# Reshaping a minibinder against a Ramlibacter thioesterase family protein

The starting design was a 63-residue minibinder that lay across its target, a thioesterase family protein from Ramlibacter, using a helix, a long loop and two strands.

Target sequence: MLRNALTAGLAFLQPRRPASGEFTCRFRVLPWDVGVRTFKTDRYLAVVESAQVDFVIRAGLLRRFLKEGIGWVNVVQAAHFARPLRLLDAYTVTTRVECADDKHAYASFRFATEAGVHATVLLKTKFKQGRRTIAPRELLGECPSEKPELVQPLDRLG

Starting binder: GIIDLIEDPEDRKMYRELLDTIANRDPYDLDFLDEEYRRPAKEYETAKHYVSKKPTTFTFPAR

Computed backbone of the complex, before any changes:
């Protein structure tokens, strides 16, 4: 809850920008983020939720989502962990919509420190209003339609 | 707090509504899921990889 409150608040203070760019959030690994030694999978996914909230606010989508009751479903979640995040590490999470088709947007969330990339989370996401599926282009504008190798395994899942 | 830094009244209202939504939502809302995603969850995890087909949701209250 605290992470979401801070991330959302800071997002409101940032300029609005097109959904097609990169959106970077800054975090620090806190004591409750680590188990025995390192950042755990469930913590990566919790931070990704905060980055999604940041994206929705800074891409100028929140007003419409609230007014029209638009939500989203993360239908596939995938991650690669190159190196661990450790207690008190300062890190960034960079959100990018890599591509989209008529049903799903495919977004990457890159976790990095000064040492480089620590992890990459990929989400296959569907936007909905009630039972109605909303094409990502209707919300995000034009997105690349070609699916890079990074997202191709997710396309086949779910 | 940080809400005091948000000058626009409509932005303040949206911020409050968003936080209320986050606090009260069910990230596994079956009524929001399409039937095709109401399936046995599959997860795979190693030291280097994680994959999950267990859907998570983010929904706002109906207006």
């Amino acid at each position: 809850m605290l992470r979401n409150a801070l991330t959302a608040g800071l997002a409101f203070l940032q300029p609005r920008r097109p959904a097609s760019g990169e959106f970077t959030c800054r975090f620090r690994v806190l004591p409750w983020d680590v188990g025995v030694r390192t950042f755990k999978t469930d913590r990566y996914l919790a931070v990704v939720e905060s980055a999604q909230v940041d994206f929705v606010i800074r891409a100028g989508l929140l007003r419409r989502f609230l007014k029209e009751g638009i939500g989203w479903v993360n239908v596939v979640q995938a991650a690669h962990f190159a190196r661990p995040l450790r207690l008190l590490d300062a890190y960034t999470v960079t959100t990018r919509v890599e591509c989209a088709d008529d049903k799903h947007a495919y977004a990457s969330f890159r976790f990095a420190t000064e040492a480089g990339v620590h992890a990459t989370v990929l989400l296959k996401t569907k936007f909905k209003q009630g039972r109605r599926t909303i094409a990502p282009r209707e919300l995000l504008g034009e997105c690349p339609s070609e699916k890079p190798e990074l997202v191709q395994p997710l396309d086949r899942l779910g | 707090g940080i809400i005091d830094l948000i000058e626009d009244p409509e932005d303040r209202k949206m911020y409050r509504e968003l936080l209320d939504t986050i606090a009260n939502r069910d990230p596994y809302d079956l009524d929001f899921l399409d039937e095709e995603y109401r399936r046995p969850a599959k997860e795979y995890e190693t030291a280097k990889h994680y994959v999950s087909k267990k859907p998570t949701t983010f929904t706002f209250p109906a207006r």

The binder's helix rested against the target's helices, with Met14, Tyr15 and Leu18 covering a greasy patch that included target Phe12, Ile57 and Leu62. The long loop set binder Phe32 on target Trp72 and Val73, and paired binder Asp34 and Glu36 with nearby lysines. The strands made backbone hydrogen bonds along the target's Trp72 to Ala79 stretch, and binder Phe60 tucked against target Leu62, Phe65 and Leu66.

Each variant below made two swaps in the baseline, the best binder up to that point. All structures and binding effects are computed estimates, and confirming them would take experiments.

## Glu10 to Lys and Phe32 to Ile

Against the target, this variant was predicted to perform on par with the baseline. In the binder's helix, Glu10 had formed a salt bridge with target Arg63, and lysine put a like charge there instead. In the loop, Phe32 had touched target Gly71, Trp72, Val73 and Lys128, while the smaller isoleucine kept only Val73. Both changes looked costly, so the contacts did not explain the tie. Neither swap was kept.

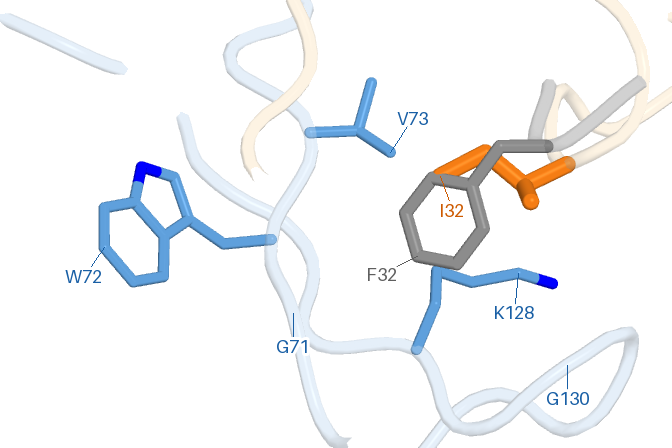
Binder Phe32 to Ile beside target Gly71, Trp72, Val73 and Lys128, with the old side chain in gray, the new one in orange and target residues in blue. Only one of the repeated predictions is pictured each time, with dashes for its possible hydrogen bonds; only those that persist from model to model count as bonds in the text.

## Glu17 to Phe and Tyr37 to Trp

In the model, this variant engaged the target less strongly than the baseline did. Helix position 17 leaned on target Leu66 before and after. In the binder's loop, Tyr37 had rested on target Val75 and hydrogen-bonded to His104, but tryptophan met target Leu45 instead. The binder shifted, losing its salt bridge to target Arg63. The larger ring may not have fitted the tyrosine's site, and the pair was dropped.

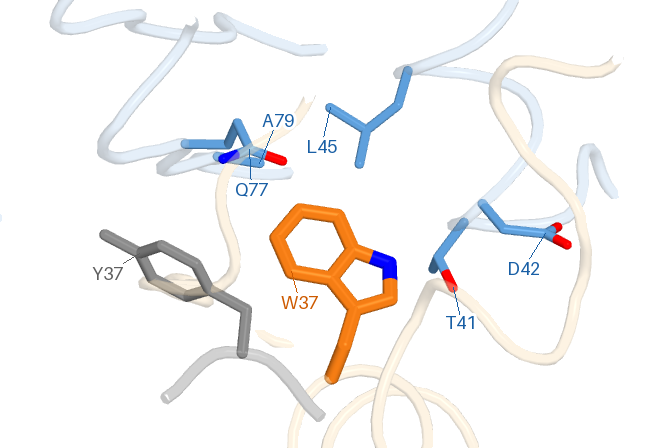
Binder Tyr37 to Trp near target Thr41, Asp42 and Leu45, with the old binder laid onto the new pose.

## Tyr37 to Leu and Tyr50 to His

The predicted interface for this pair was far worse than the baseline's. On a binder strand, Tyr50 had covered target Thr41, Leu45 and Phe81. The smaller, more polar histidine kept only the backbone hydrogen bond to target Ala79. Binder Leu37 left the old Val75 and His104 site for target Thr41 and Tyr44, and the pose moved. Disturbing two footholds at once probably accounted for the size of the loss.

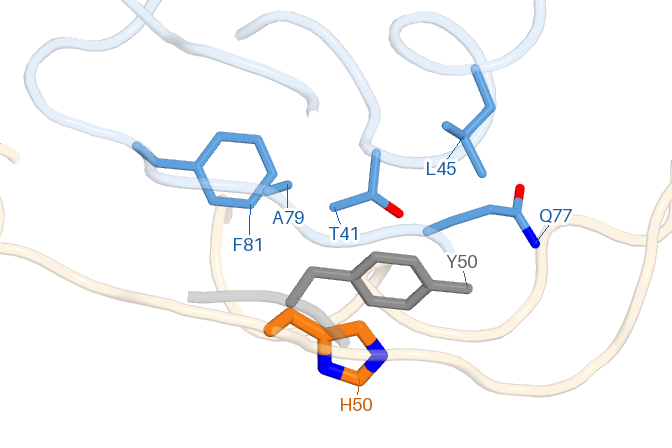
Binder Tyr50 to His among target Thr41, Leu45, Ala79 and Phe81.

## His49 to Asp and Lys54 to His

What these swaps produced was weaker predicted binding. Binder His49, on a strand, had lain against target His80, and aspartate traded that packing for a hydrogen bond. Loop position 54 held target Gln77 through its backbone with either side chain. The lost ring contact may have mattered, but the two swaps could not be separated.

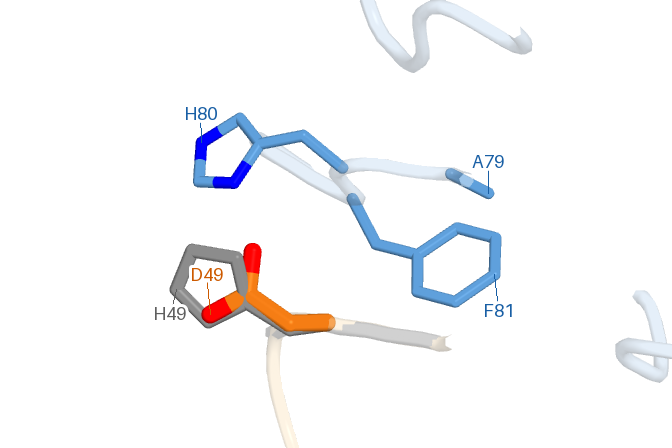
Binder His49 to Asp beside target Ala79, His80 and Phe81.

## Met14 to Tyr and Ser52 to Leu

With these swaps, the design was expected to be a far poorer binder than the baseline. Binder Met14 had reached from the helix in among target Phe12, Leu62, Arg63 and Leu66, while Ser52 had paired its backbone with target Gln77. The variant could not be placed reliably on the target, so there were no new contacts to read. A rigid tyrosine might not fit a space that suits flexible methionine, though the leucine could also have contributed.

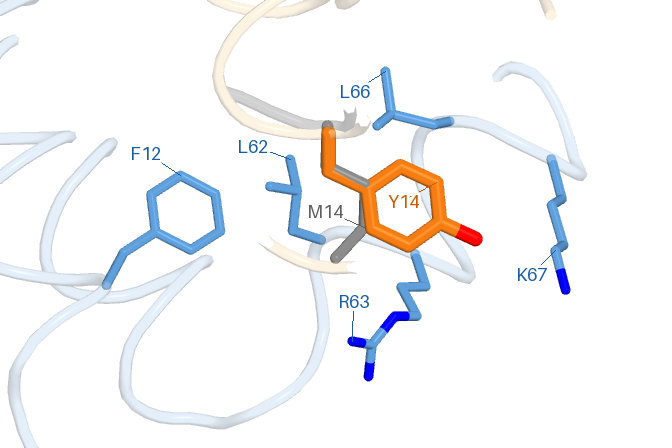
Binder Met14 to Tyr with target Phe12, Leu62, Arg63 and Leu66.

## Ile22 to Val and Ser52 to Met

This pair was predicted to impair binding severely. In the binder's helix, Val22 kept the contact with target Asn4 and added Met1. On the strand, Met52 reached target Ala78 and Leu157, but the backbone pairing with Gln77 disappeared. Binder Lys48 also lost its hydrogen bonds to target Phe81 and Ala82. The long side chain seemed to have gained its packing by disturbing the way the strands lined up.

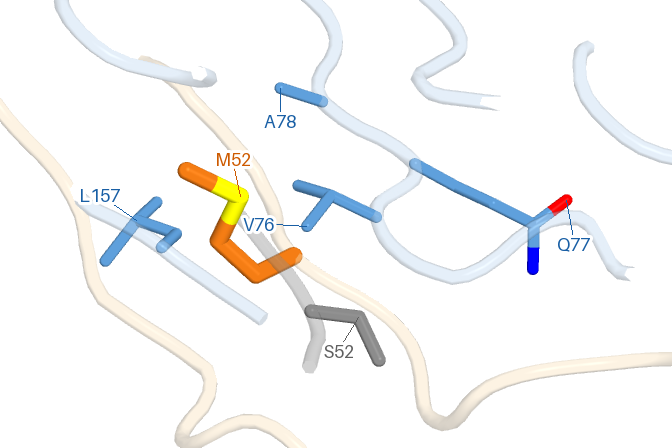
Binder Ser52 to Met near target Gln77, Ala78 and Leu157.

## Phe32 to Tyr and His49 to Phe

This variant's computed performance against the target was worse than the baseline's. Binder Tyr32 kept target Val73 and Lys128 but exchanged Gly71 and Trp72 for Gly130. Binder Phe49 lay against target His80, as histidine had. Either the altered loop packing or the loss of histidine's polar ring could have been responsible.

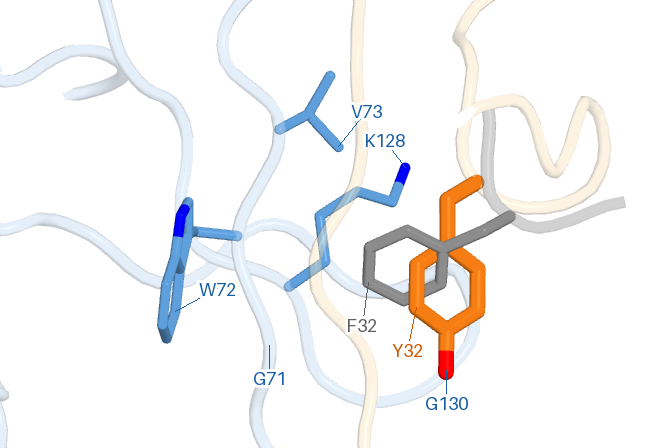
Binder Phe32 to Tyr with target Trp72, Val73, Lys128 and Gly130.

## Ile2 to Ser and Glu17 to Gln

As modelled, this variant engaged the target about as strongly as the baseline did. Near the start of the binder, Ile2 had touched target Gly9, Leu10 and Leu13, and serine kept only Gly9. Binder Gln17 still rested on target Leu66, and Glu36 gained a salt bridge to target Lys103. The greasy tip and the charge at position 17 appeared dispensable, unless the new bridge masked a cost. The baseline stayed as it was.

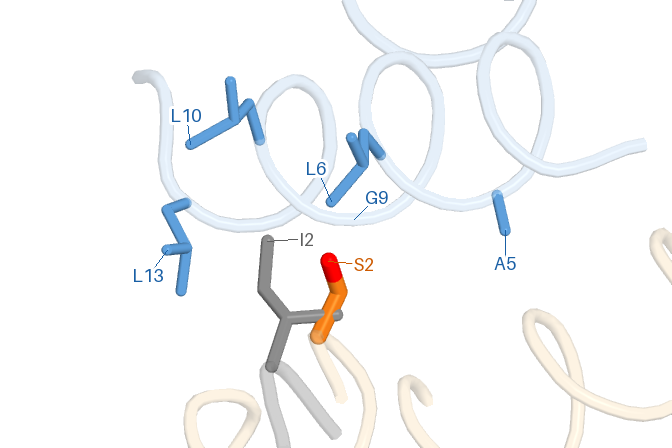
Binder Ile2 to Ser beside target Gly9, Leu10 and Leu13.

## Tyr37 to Trp and Phe58 to Thr

The computed interface here was worse than the baseline's. This time binder Trp37 stayed on target Val75 and reached Lys126, though without the hydrogen bond to His104. On the binder's last strand, Thr58 kept its backbone pairing and packing with target Trp72 but lost the phenylalanine's contact with Val53. Binder Phe32 also loosened its hold. Extra bulk in the loop and too little on the strand were both plausible causes.

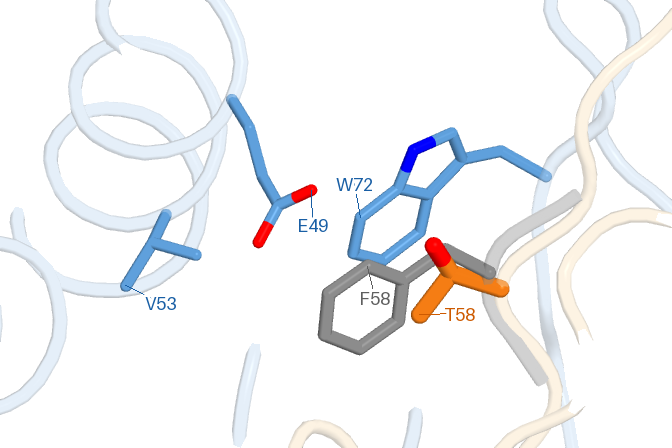
Binder Phe58 to Thr with target Glu49, Val53 and Trp72.

## Glu17 to Ile and Ser52 to Leu

The predicted result of these swaps was weaker binding. Binder Ile17 only grazed target Leu66. Leu52 behaved much as methionine had, touching target Ala78 and Leu157 while losing the backbone pairing with Gln77. The repeat suggested that added hydrophobic contact was a poor exchange for that strand hydrogen bond.

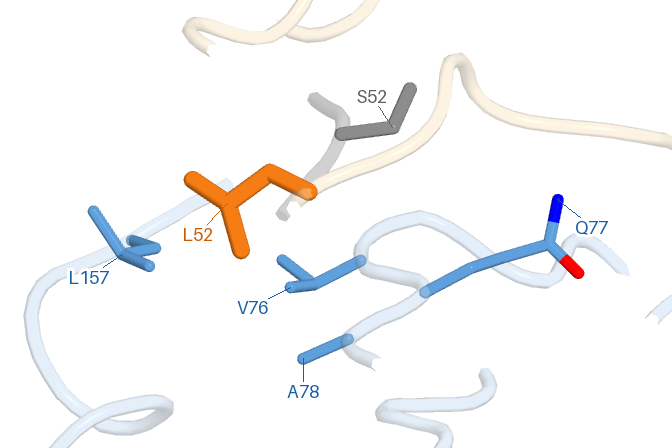
Binder Ser52 to Leu near target Gln77, Ala78 and Leu157.

## Glu17 to Arg and Phe32 to Tyr

This binder was expected to be on par with the baseline. Arg17 kept the contact with target Leu66 and added a hydrogen bond to its backbone. Binder Tyr32 left target Trp72 but hydrogen-bonded to the backbones of Gly71 and Lys128, while binder Glu36 lost its bridge to target Lys126. New hydrogen bonds at a surface often just replace bonds to water, which may explain the tie. Neither swap was kept, but the result hinted that His49 to Phe had been the costlier change in the earlier Tyr32 variant.

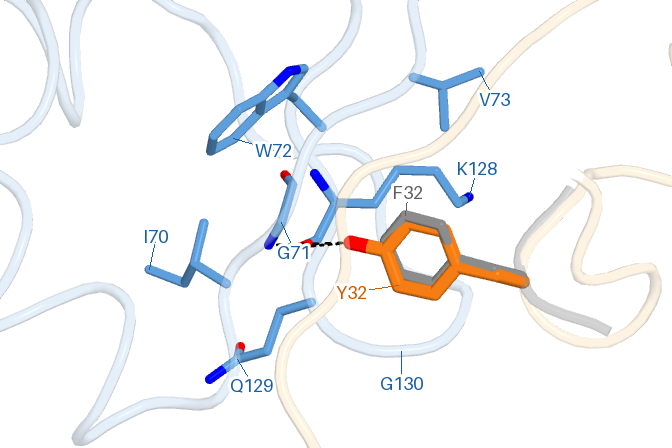
Binder Phe32 to Tyr among target Gly71, Val73, Lys128 and Gly130.

## Arg39 to Lys and Lys48 to Glu

These loop swaps made essentially no difference to predicted binding. Binder Arg39 had only brushed target Val75 and Gly158, and lysine found no lasting partner. Binder Glu48 lost a hydrogen bond to target Ala82 but kept the backbone pairing with Phe81. That pairing needs no particular side chain, which may be why the charge reversal was tolerated. The starting design remained the baseline.

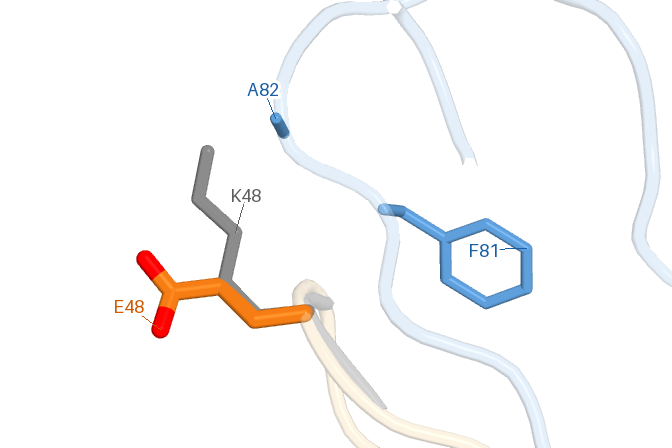
Binder Lys48 to Glu beside target Phe81 and Ala82.

## Tyr37 to Ser and Ser52 to Ile

Against the target, this variant was predicted to do worse than the baseline. Binder Ser37 still touched target Val75 and hydrogen-bonded to Lys126 in place of His104, while binder Phe32 slipped off target Gly71 and Trp72. Ile52 met target Ala78 and, like leucine and methionine, gave up the pairing with Gln77. The strand again looked a likely source of trouble, though the loop had changed too.

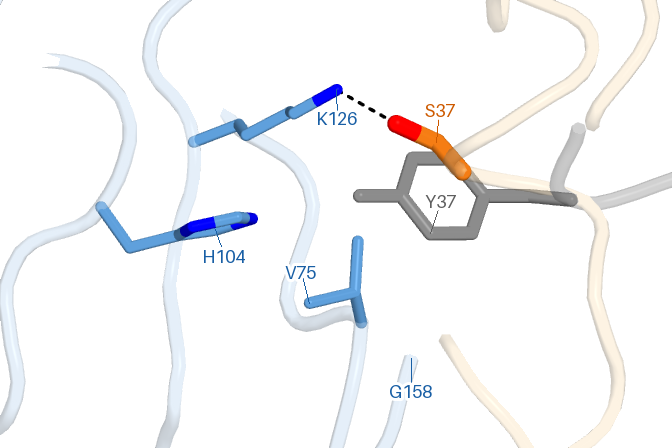
Binder Tyr37 to Ser with target Val75, His104 and Lys126.

## Glu36 to Leu and Tyr50 to Trp

This pair produced weaker binding in the model. In the binder's loop, Leu36 gave up the salt bridge to target Lys126 and found no stable replacement. Binder Trp50 kept target Thr41, Leu45 and the backbone bond to Ala79, but touched Gln77 instead of Phe81. Binder Leu18 and Phe32 also lost packing. The missing charge, the oversized ring or both may have been at fault.

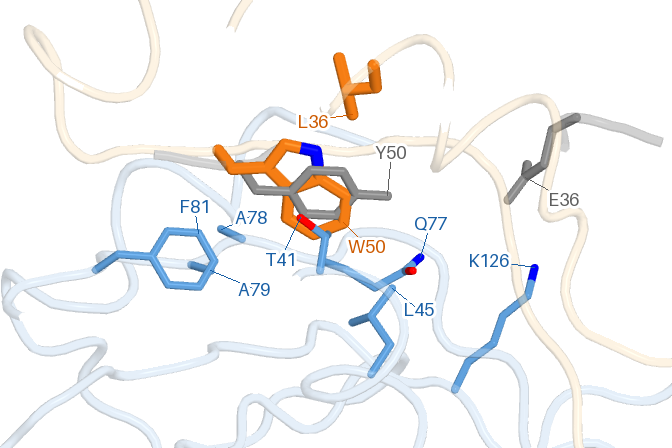
Binder Tyr50 to Trp and Glu36 to Leu, with target Thr41, Leu45, Gln77, Phe81 and Lys126.

## Arg25 to His and Tyr37 to Glu

With these loop swaps, the design was predicted to be a better binder than the baseline. Binder His25 replaced a salt bridge to target Glu49 with a hydrogen bond and packing on the same residue. Binder Glu37 left target Val75 and His104 and formed salt bridges with both Lys126 and Lys128.

An acid suits that positively charged patch, and it offered something that tryptophan, leucine and serine could not. That was a plausible source of the gain, although His25 may have shared in it. Both swaps were carried into the new baseline.

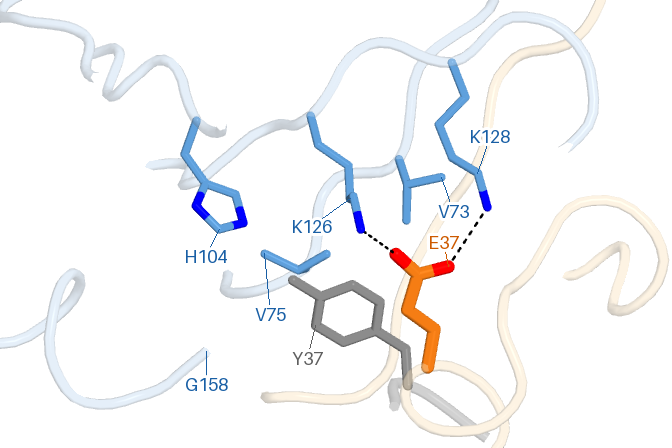
Binder Tyr37 to Glu with target Val75, His104, Lys126 and Lys128.

## Tyr50 to Val and Lys53 to Thr

Added to the baseline carrying His25 and Glu37, these swaps were predicted to improve binding. Binder Val50 gave up target Leu45 but kept Thr41, Phe81 and the backbone bond to Ala79. In the adjoining loop, Lys53 had leaned on target Leu157, whereas threonine only skimmed that area. Binder Glu45 also lost a hydrogen bond to target Thr41.

The contacts alone did not explain the gain. Valine's branched side chain favors a strand shape and may have steadied the pairing, and unlike histidine and tryptophan it preserved the contact with target Phe81. Thr53 could also have helped, and both swaps were kept.

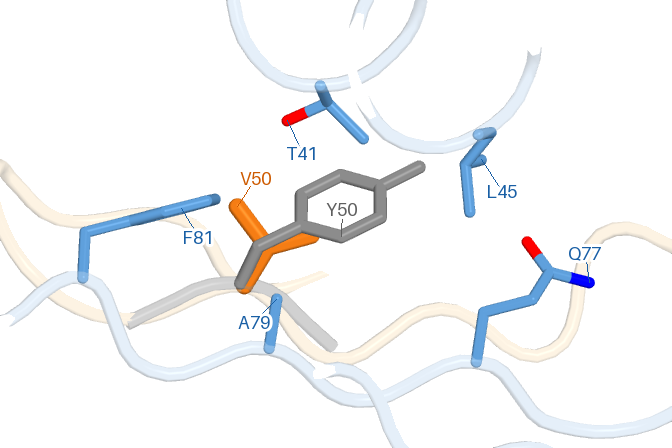
Binder Tyr50 to Val among target Thr41, Leu45, Ala79 and Phe81.

## The final design

The best design combined Arg25 to His, Tyr37 to Glu, Tyr50 to Val and Lys53 to Thr. Its predicted binding was far better than the starting design's, and its interface was modelled with confidence.

Final binder: GIIDLIEDPEDRKMYRELLDTIANHDPYDLDFLDEEERRPAKEYETAKHVVSTKPTTFTFPAR

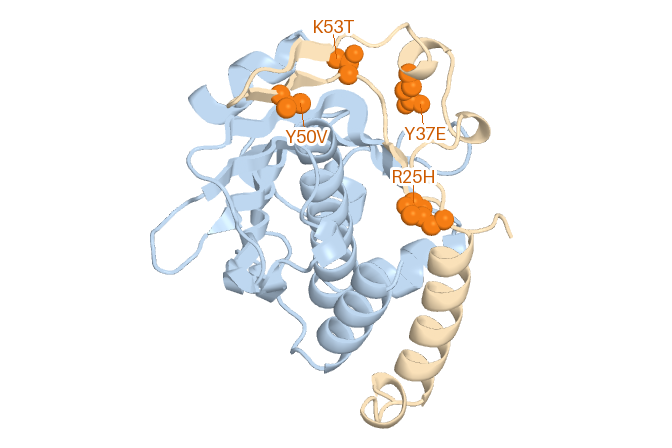
The whole final complex, with the target in pale blue, the binder in pale orange and the side chains that differ from the start as orange spheres.

## What this target wants from a binder

The predictions favored keeping the backbone paired along the target's Trp72 to Phe81 stretch, through binder positions 48, 50, 52, 56 and 58. Position 52 did best as a small serine, since every variant with leucine, isoleucine or methionine there lost ground. Position 50 did best as a compact valine touching target Thr41 and Phe81, and position 49 as histidine against target His80.

The favored designs also kept hydrophobic side chains against the target's helices, including flexible Met14 and aromatic Phe58. Binder Tyr15, Leu18 and Phe60 sat there too, though they were never varied. In the loop, the predictions favored glutamate at position 37, facing target Lys126 and Lys128, together with histidine at position 25 against target Glu49. Binder positions 2, 10, 17, 32, 39 and 48 each accepted at least one swap with little net effect.

Because the swaps came in pairs, each preference is an inference. With that caution, the predictions argued against bulk at position 52, tryptophan at 37 or 50, histidine at 50, tyrosine at 14 and a small polar residue at 58, and above all against gaining side-chain contact at the expense of strand pairing.